Side-chain changes in a minibinder against a hemerythrin domain

The binder covers a broad, mostly helical surface of a hemerythrin HHE cation binding domain-containing protein from Amycolatopsis. Leucine, valine and phenylalanine side chains make much of this surface nonpolar, with charged residues scattered among and around them. The binder has 79 residues in three helices, the second of which makes most of the contacts.

Target sequence: MAGRFEELMRGLRDATADRRSLRTELAALLVAHAEAEEQEVYPGLRRFASSSDEEVEHGEEEHAQINQALLAFLELNDVEGETYDEKLEELVEVVNHHTNEEEQTLLNDARTKLSPEERKRLGLAFLKARAAAVDAGSGRVERLRQLVAEVEGSLR

Starting binder sequence: MSDDEEFRRAIRAWRELFEEVVNMDDDDDDESADLVFELLMLDKAFLRAMLRVLRNGRKGSSAEDKDEAREEFFKERKR

The two are predicted to dock like this:
């Protein structure tokens, strides 16, 4: 498994892609990842690992920040200008911050507090939910606009 | 094979890897238990790599510019 992942990462190293197409694929996979975490991983951590409501809510807030940055990035018509660079860097920053923090908090709890069987169930539930979200088109711009609008309404 | 096709091949291979693991969900193999959960972490790494491809595409379209971006990418991984 790790060797196959290393081969995939080598393939991306040399890859170039149409920026509009890559943005679309990124959005599909990024939103699906976040939705699967909220549907399966966060509830599982509350049940099995005693992760606090505050930790889970913080993760959900960070997903909302990612969705906002992602939508702003996807709505750009010009993929070659300085605004593209600025929105991409904003997206990179919120994604890196969230994934690094989550690994050190919620996912570390899963590693240290769950049995191997509980971690397997949680991981399989995540993978199934992610695949379903990809198939349902959860990362499409219209869906993302709905997600962002819901958050902006609640943040007022 | 065009450059876009190599990128799409990598995305397809990643999806196929996830499908293989999902289809093994009734197999109770102790070695697979840690791997299944670690795929969540590897998916985060894959997403960050996609963002780097989007970033590196901005540094130019020449082979020389791509070589420079590739070298910077690997310097970060050595840390």
């Amino acid at each position: 498994m790790a060797g196959r992942f290393e081969e995939l990462m080598r393939g991306l190293r040399d890859a170039t892609a149409d920026r509009r197409s890559l943005r679309t694929e990124l959005a599909a996979l990024l939103v699906a990842h976040a939705e699967a975490e909220e549907q399966e991983v966060y509830p599982g951590l509350r049940r099995f690992a005693s992760s606090s409501d505050e930790e889970v809510e913080h993760g959900e807030e960070e997903h909302a920040q990612i969705n906002q940055a992602l939508l702003a990035f996807l709505e750009l018509n010009d993929v070659e200008g300085e605004t593209y660079d600025e929105k991409l860097e904003e997206l990179v920053e919120v994604v890196n911050h969230h994934t690094n923090e989550e690994e050190q908090t919620l996912l570390n709890d899963a590693r240290t507090k769950l049995s191997p069987e509980e971690r397997k169930r949680l991981g399989l539930a995540f993978l199934k939910a992610r695949a379903a979200a990809v198939d349902a088109g959860s990362g499409r711009v219209e869906r993302l606009r709905q997600l962002v609008a819901e958050v902006e309404g609640s943040l007022r | 094979m065009s450059d876009d096709e190599e990128f799409r091949r990598a995305i397809r291979a990643w999806r196929e890897l996830f499908e293989e693991v999902v289809n093994m969900d009734d197999d109770d193999d102790d070695e697979s238990a840690d791997l299944v959960f670690e795929l969540l972490m590897l998916d985060k790494a894959f997403l960050r790599a996609m963002l780097r491809v989007l970033r590196n595409g901005r540094k130019g379209s020449s082979a020389e510019d791509k070589d420079e971006a590739r070298e910077e990418f690997f310097k970060e991984r050595k840390r």

Every structure and every statement about binding here comes from computation rather than experiment. Changes are always made in the binder, and each mutant is compared with the parent, the best design so far.

The first mutant is R15->F/L51->R/R58->N/F73->Y. In the parent, R15 forms a salt bridge with target D135, L51 nestles among target L26, L91, V92 and V95, R58 grazes target R19, and binder F73 rests on target R13. Following these changes, the binder is predicted to bind far less tightly. No reliable placement emerges for it. Burying arginine's charge in the nonpolar site of L51 is a likely cause, though the lost salt bridge may contribute.

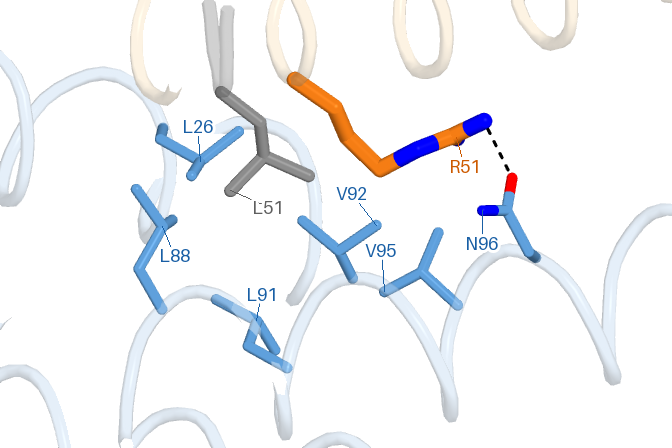
L51->R beside target L26, L91, V92 and V95, with the old side chain gray, the new one orange and target residues blue. Only one of the repeated predictions is pictured each time, with dashes for its possible hydrogen bonds; some don't hold up in repeat predictions, and the text doesn't count them.

R15->K/D28->W/L51->P/F74->M revisits positions 15 and 51. It also replaces D28, which pairs with target K120, and F74, which has no lasting contact. The computed classification is affinity-reducing. K15 pairs with target E25 and W28 leans on target K120, while P51 keeps target L26 and V92 but loses L91 and V95. Proline probably underfills the site and, lacking a backbone NH, may strain the helix.

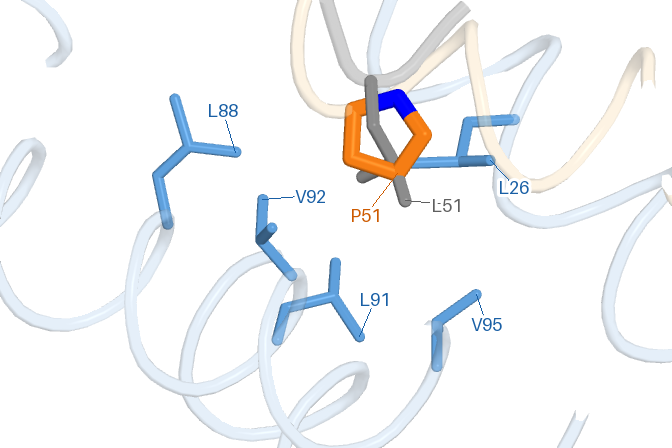
L51->P among target L26, L91, V92 and V95.

In D28->E/M50->Q/G57->I/F74->Q, positions 28 and 74 change alongside M50, which lies across target E25, L26 and L29, and G57, whose backbone hydrogen-bonds to target R19. Introducing these changes lowers the predicted affinity. E28 loses the salt bridge, Q50 retains only target L26, and I57 touches target R19 without the hydrogen bond. A polar amide probably suits the leucines less well than methionine, but any of these losses could matter.

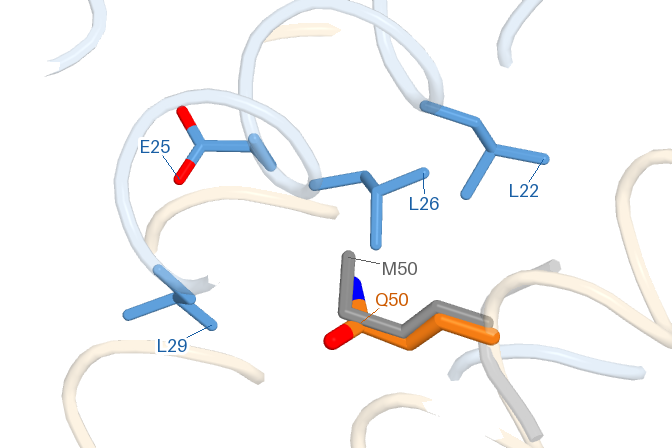
M50->Q near target L22, E25, L26 and L29.

L54->M/E71->L alters L54, which is surrounded by target R19, L22, R23, F73 and L88, and E71, which has no regular partner. If these changes are introduced, the expected verdict is essentially no change. M54 gives up target R19, reaches L26 and keeps the rest. The pocket appears to accept another large, flexible nonpolar side chain.

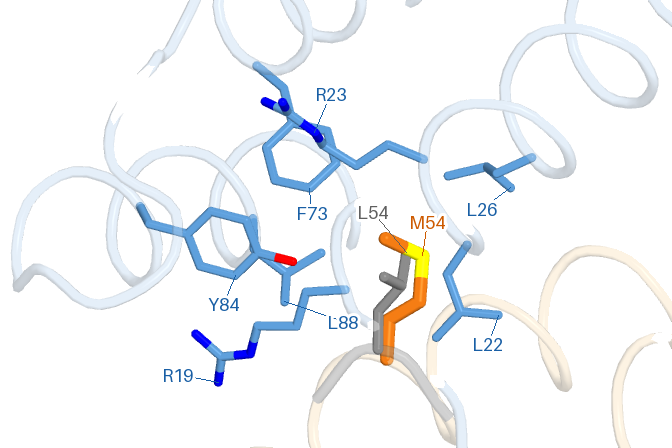
L54->M among target R19, L22, R23, L26, F73 and L88.

D29->T/R58->A replaces D29, which has no stable contact, and R58, at the edge of target R19. The prediction flags this pair as probably neutral for affinity. T29 hydrogen-bonds to target K120 and A58 settles against target R19, but the new contacts bring no clear benefit, and the starting design remains the parent.

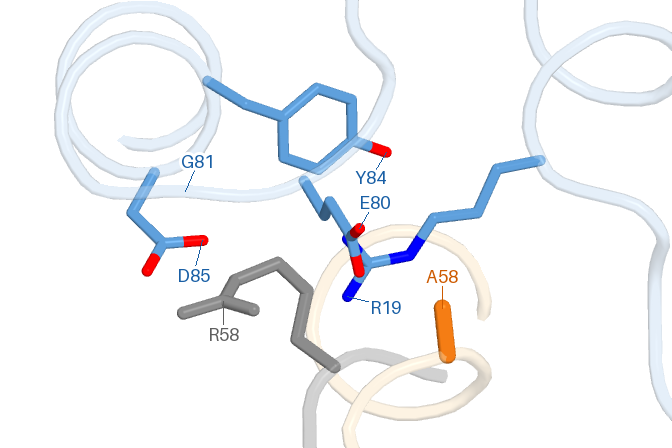
R58->A near target R19, Y84 and D85.

L42->W/V53->I enlarges L42, which touches target F5, and V53, which touches target L12 and L22. For modelled binding, the pair is inconsequential. W42 extends to target M1 and A2, and I53 to target A15 and T16. Both sites seem to have spare room, although filling it earns little here.

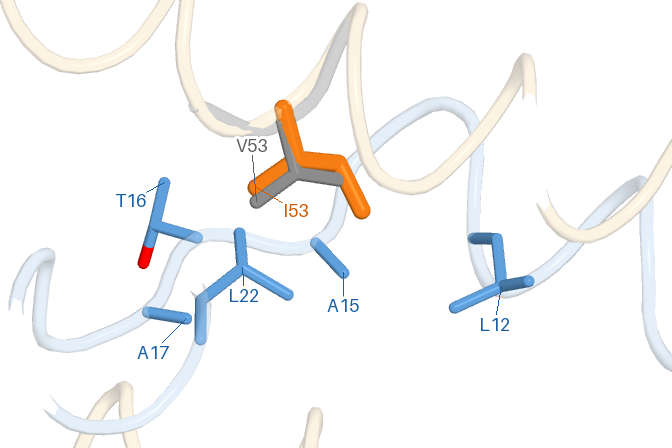
V53->I beside target L12, A15, T16 and L22.

E38->K/M41->L/A45->K/F74->Q reverses the charge of E38, the partner of target R111. M41 contacts target E103 and L107, A45 contacts target F5, and F74 has no steady partner. With these changes, the binder is expected to bind about as tightly as the parent. The salt bridge disappears, but L41 keeps target L107, K45 keeps target F5, and binder R48 gains a hydrogen bond to target N100. The bridge may be dispensable, or its loss may be offset.

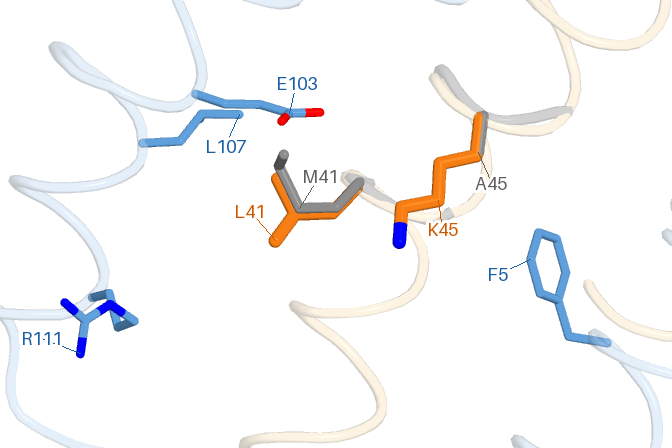
M41->L and A45->K near target F5, E103, L107 and R111.

E20->Q/F37->Q/R55->I/R77->W removes the salt bridges from E20 to target R4 and from R55 to target E89. It also replaces F37, which lies against target A110 and R119, and R77, which has no lasting contact. The mutant is classed as strongly affinity-reducing in the prediction, and its position on the target is uncertain. Losing an aromatic contact and charge pairs together plausibly loosens widely separated parts of the interface.

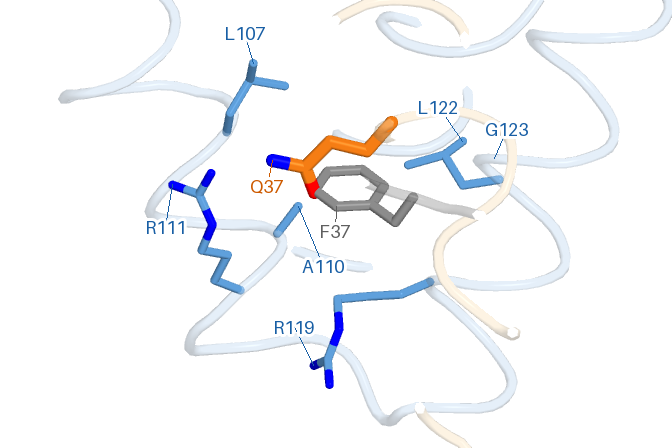
F37->Q near target L107, A110 and R119, with the mutant overlaid on the parent's pose.

L40->I/R58->A combines the earlier change at 58 with one at L40, which contacts target H33, V41, L107 and F126. Introducing the pair keeps the computed affinity about where it is. I40 retains only target F126, and A58 has no stable partner. Isoleucine branches closer to the backbone, which may shorten its reach, yet the site appears to tolerate this.

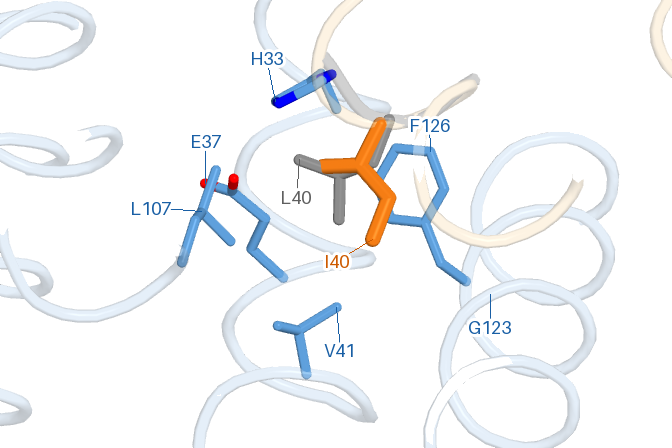
L40->I among target H33, V41, L107 and F126.

V36->I/L42->E/F46->M/L54->V changes V36, beside target G123 and L124; L42, on target F5; F46, on target L12; and L54, in its pocket. The predicted verdict is impairment, and the model cannot place the binder with confidence. Glutamate puts a charge where leucine and tryptophan both fit, and valine may be too short for a pocket that accepts leucine or methionine. Neither explanation is tested alone.

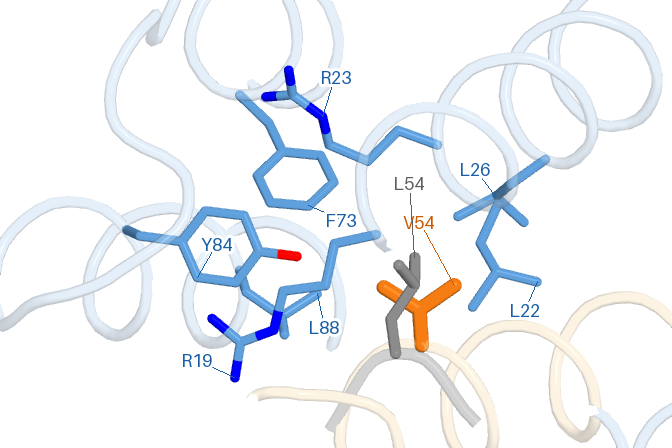
L54->V among target L22, R23, L26, F73 and L88.

A49->L/R55->H replaces A49, which touches target M9, and R55, which pairs with target E89 and rests on V92. The prediction flags an affinity loss. L49 makes no lasting contact, while H55 touches target L88 and E89 without a salt bridge. Binder K44 and R48 also lose target T99. Histidine, shorter and mostly uncharged, is probably a poor substitute for arginine, and leucine may be too bulky at 49.

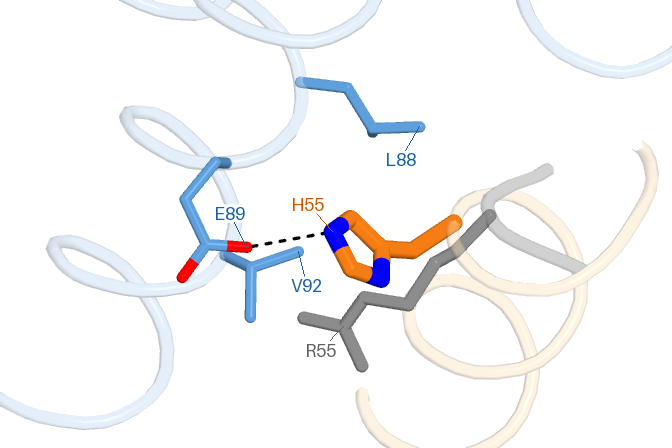
R55->H beside target L88, E89 and V92.

D4->K/D34->Y/V53->W/R70->K alters D4, which hydrogen-bonds to the backbone of target D18, and D34, which pairs with target R119. V53 sits on target L12 and L22, and R70 brushes target D14. For predicted binding, these changes are very harmful, leaving no dependable model of the complex. Tryptophan may overfill a site that has room for isoleucine, and the lost acidic groups could add to the cost.

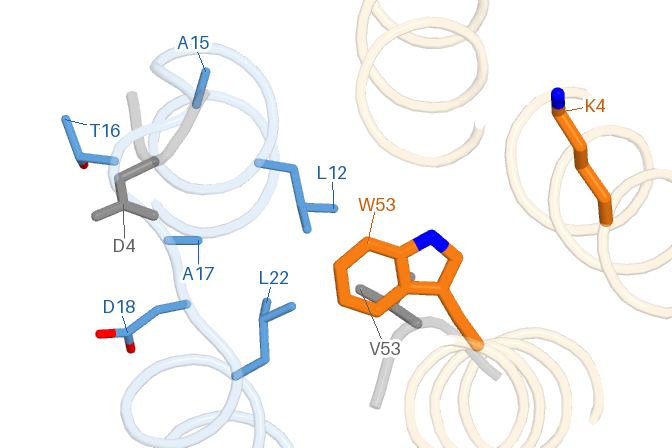
V53->W and D4->K near target L12, A17, D18 and L22.

F18->L/V21->I/D30->R/L40->I starts from F18, on target L127 and R130; V21, on target L127; D30, without a regular partner; and L40, by target V41 and F126. Following these changes, the binder is predicted to bind more tightly, and it becomes the parent. L18 keeps the same neighbors, I21 reaches target M1, R30 skims target P116, and I40 again retains only target F126. Since L40->I is part of a neutral mutant earlier, the gain more likely involves the other changes, perhaps through a better fit of the first helix.

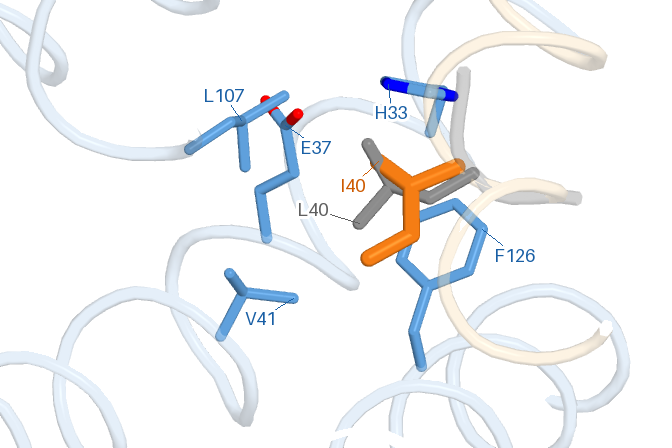
L40->I beside target H33, V41, L107 and F126.

V36->T/K78->R changes V36, which in this parent touches target K120, G123 and L124, and K78, which has no stable contact. The computed classification is affinity-neutral. T36 keeps target G123 and L124, probably because threonine has nearly the shape of valine. The parent is retained.

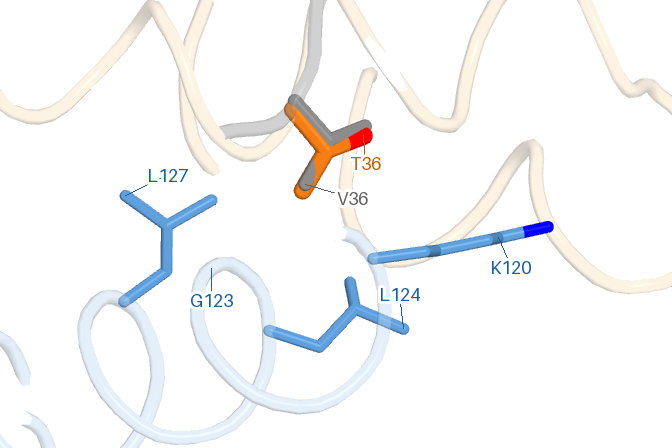
V36->T near target K120, G123 and L124.

L17->Q/L51->W/V53->I/F74->Y replaces L17, on target M1 and R4; L51, in its nonpolar site; V53, on target L12; and F74, now on target E6. Introducing these changes sharply lowers the predicted affinity, and no convincing binding arrangement is found. Because V53->I is tolerated earlier, suspicion falls more on an oversized W51 or a polar Q17.

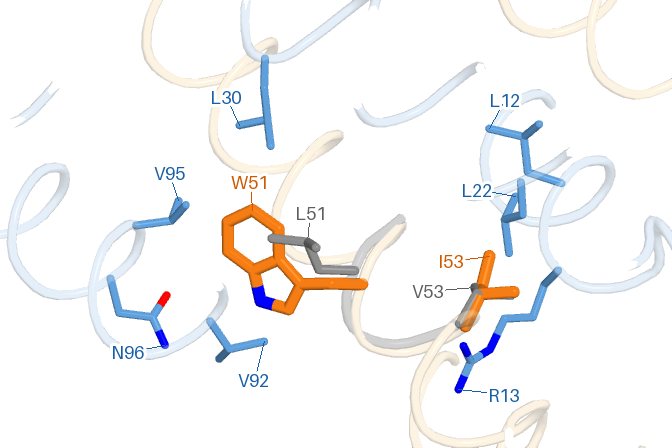
L51->W and V53->I near target L12, L22, V92 and V95.

D29->T/S32->I changes residues near the start of the second helix, neither of which holds a steady contact in this parent. The predicted verdict is a large improvement, and both changes are kept. T29 lies against target K120 and hydrogen-bonds to it, while I32 has no lasting partner. Elsewhere, binder I40, F46 and A49 gain target V41, M9 and L12, respectively. The same T29 bond appears in an earlier neutral mutant, so it alone does not explain the gain. I32 or the inherited changes may help the helix seat better.

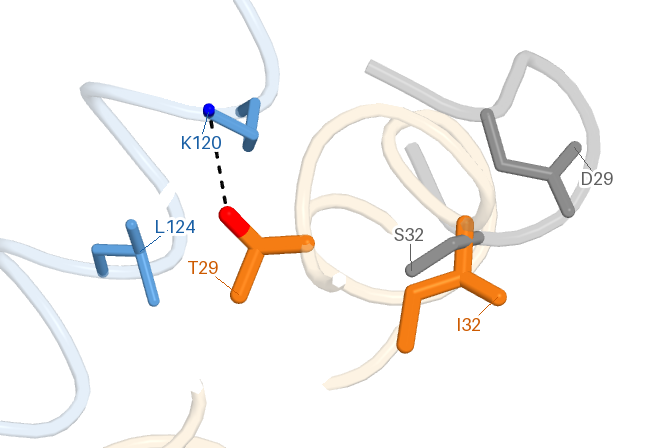
D29->T and S32->I near target K120 and L124, with the parent overlaid on the mutant's pose.

This mutant is the best design overall. It carries F18->L/V21->I/D29->T/D30->R/S32->I/L40->I, has a confidently modelled interface, and is predicted to bind far better than the starting design.

Final binder sequence: MSDDEEFRRAIRAWRELLEEIVNMDDDDTREIADLVFELIMLDKAFLRAMLRVLRNGRKGSSAEDKDEAREEFFKERKR

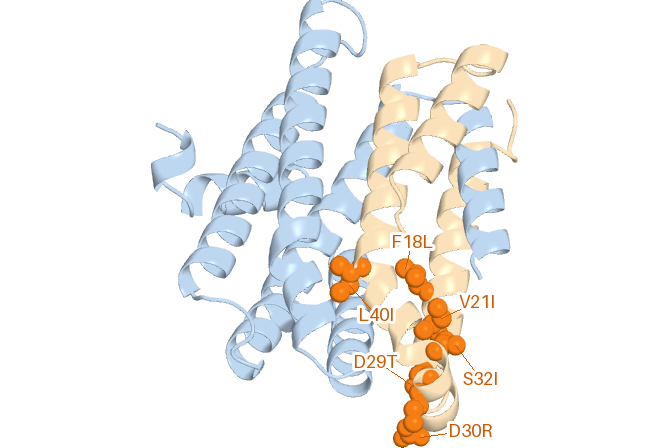
The final complex, with the target pale blue, the binder pale orange and side chains that differ from the start as orange spheres.

For this target, the predictions favor a long helix presenting well-sized nonpolar side chains. They favor leucine at binder position 51 against target L26, L91, V92 and V95, methionine at 50, leucine or methionine at 54, and valine or isoleucine at 53. Binder F37, I40, F46, L47 and a small A49 extend this face, with L18 and I21 against target L127. Among polar contacts, the best model has binder T29 bonded to target K120, and pairs binder E20, D34, D43 and R55 with target R4, R119, R130 and E89, respectively. Binder K44 pairs with target E37 and E102.

The predictions disfavor mutants with arginine, proline or tryptophan at 51, glutamine at 37 or 50, glutamate at 42, tryptophan at 53, valine at 54, or a replacement for R55. Each of these warnings comes from changes made together, so they point to a general preference: match the size and polarity of each site, and do not expect extra contacts alone to raise predicted affinity.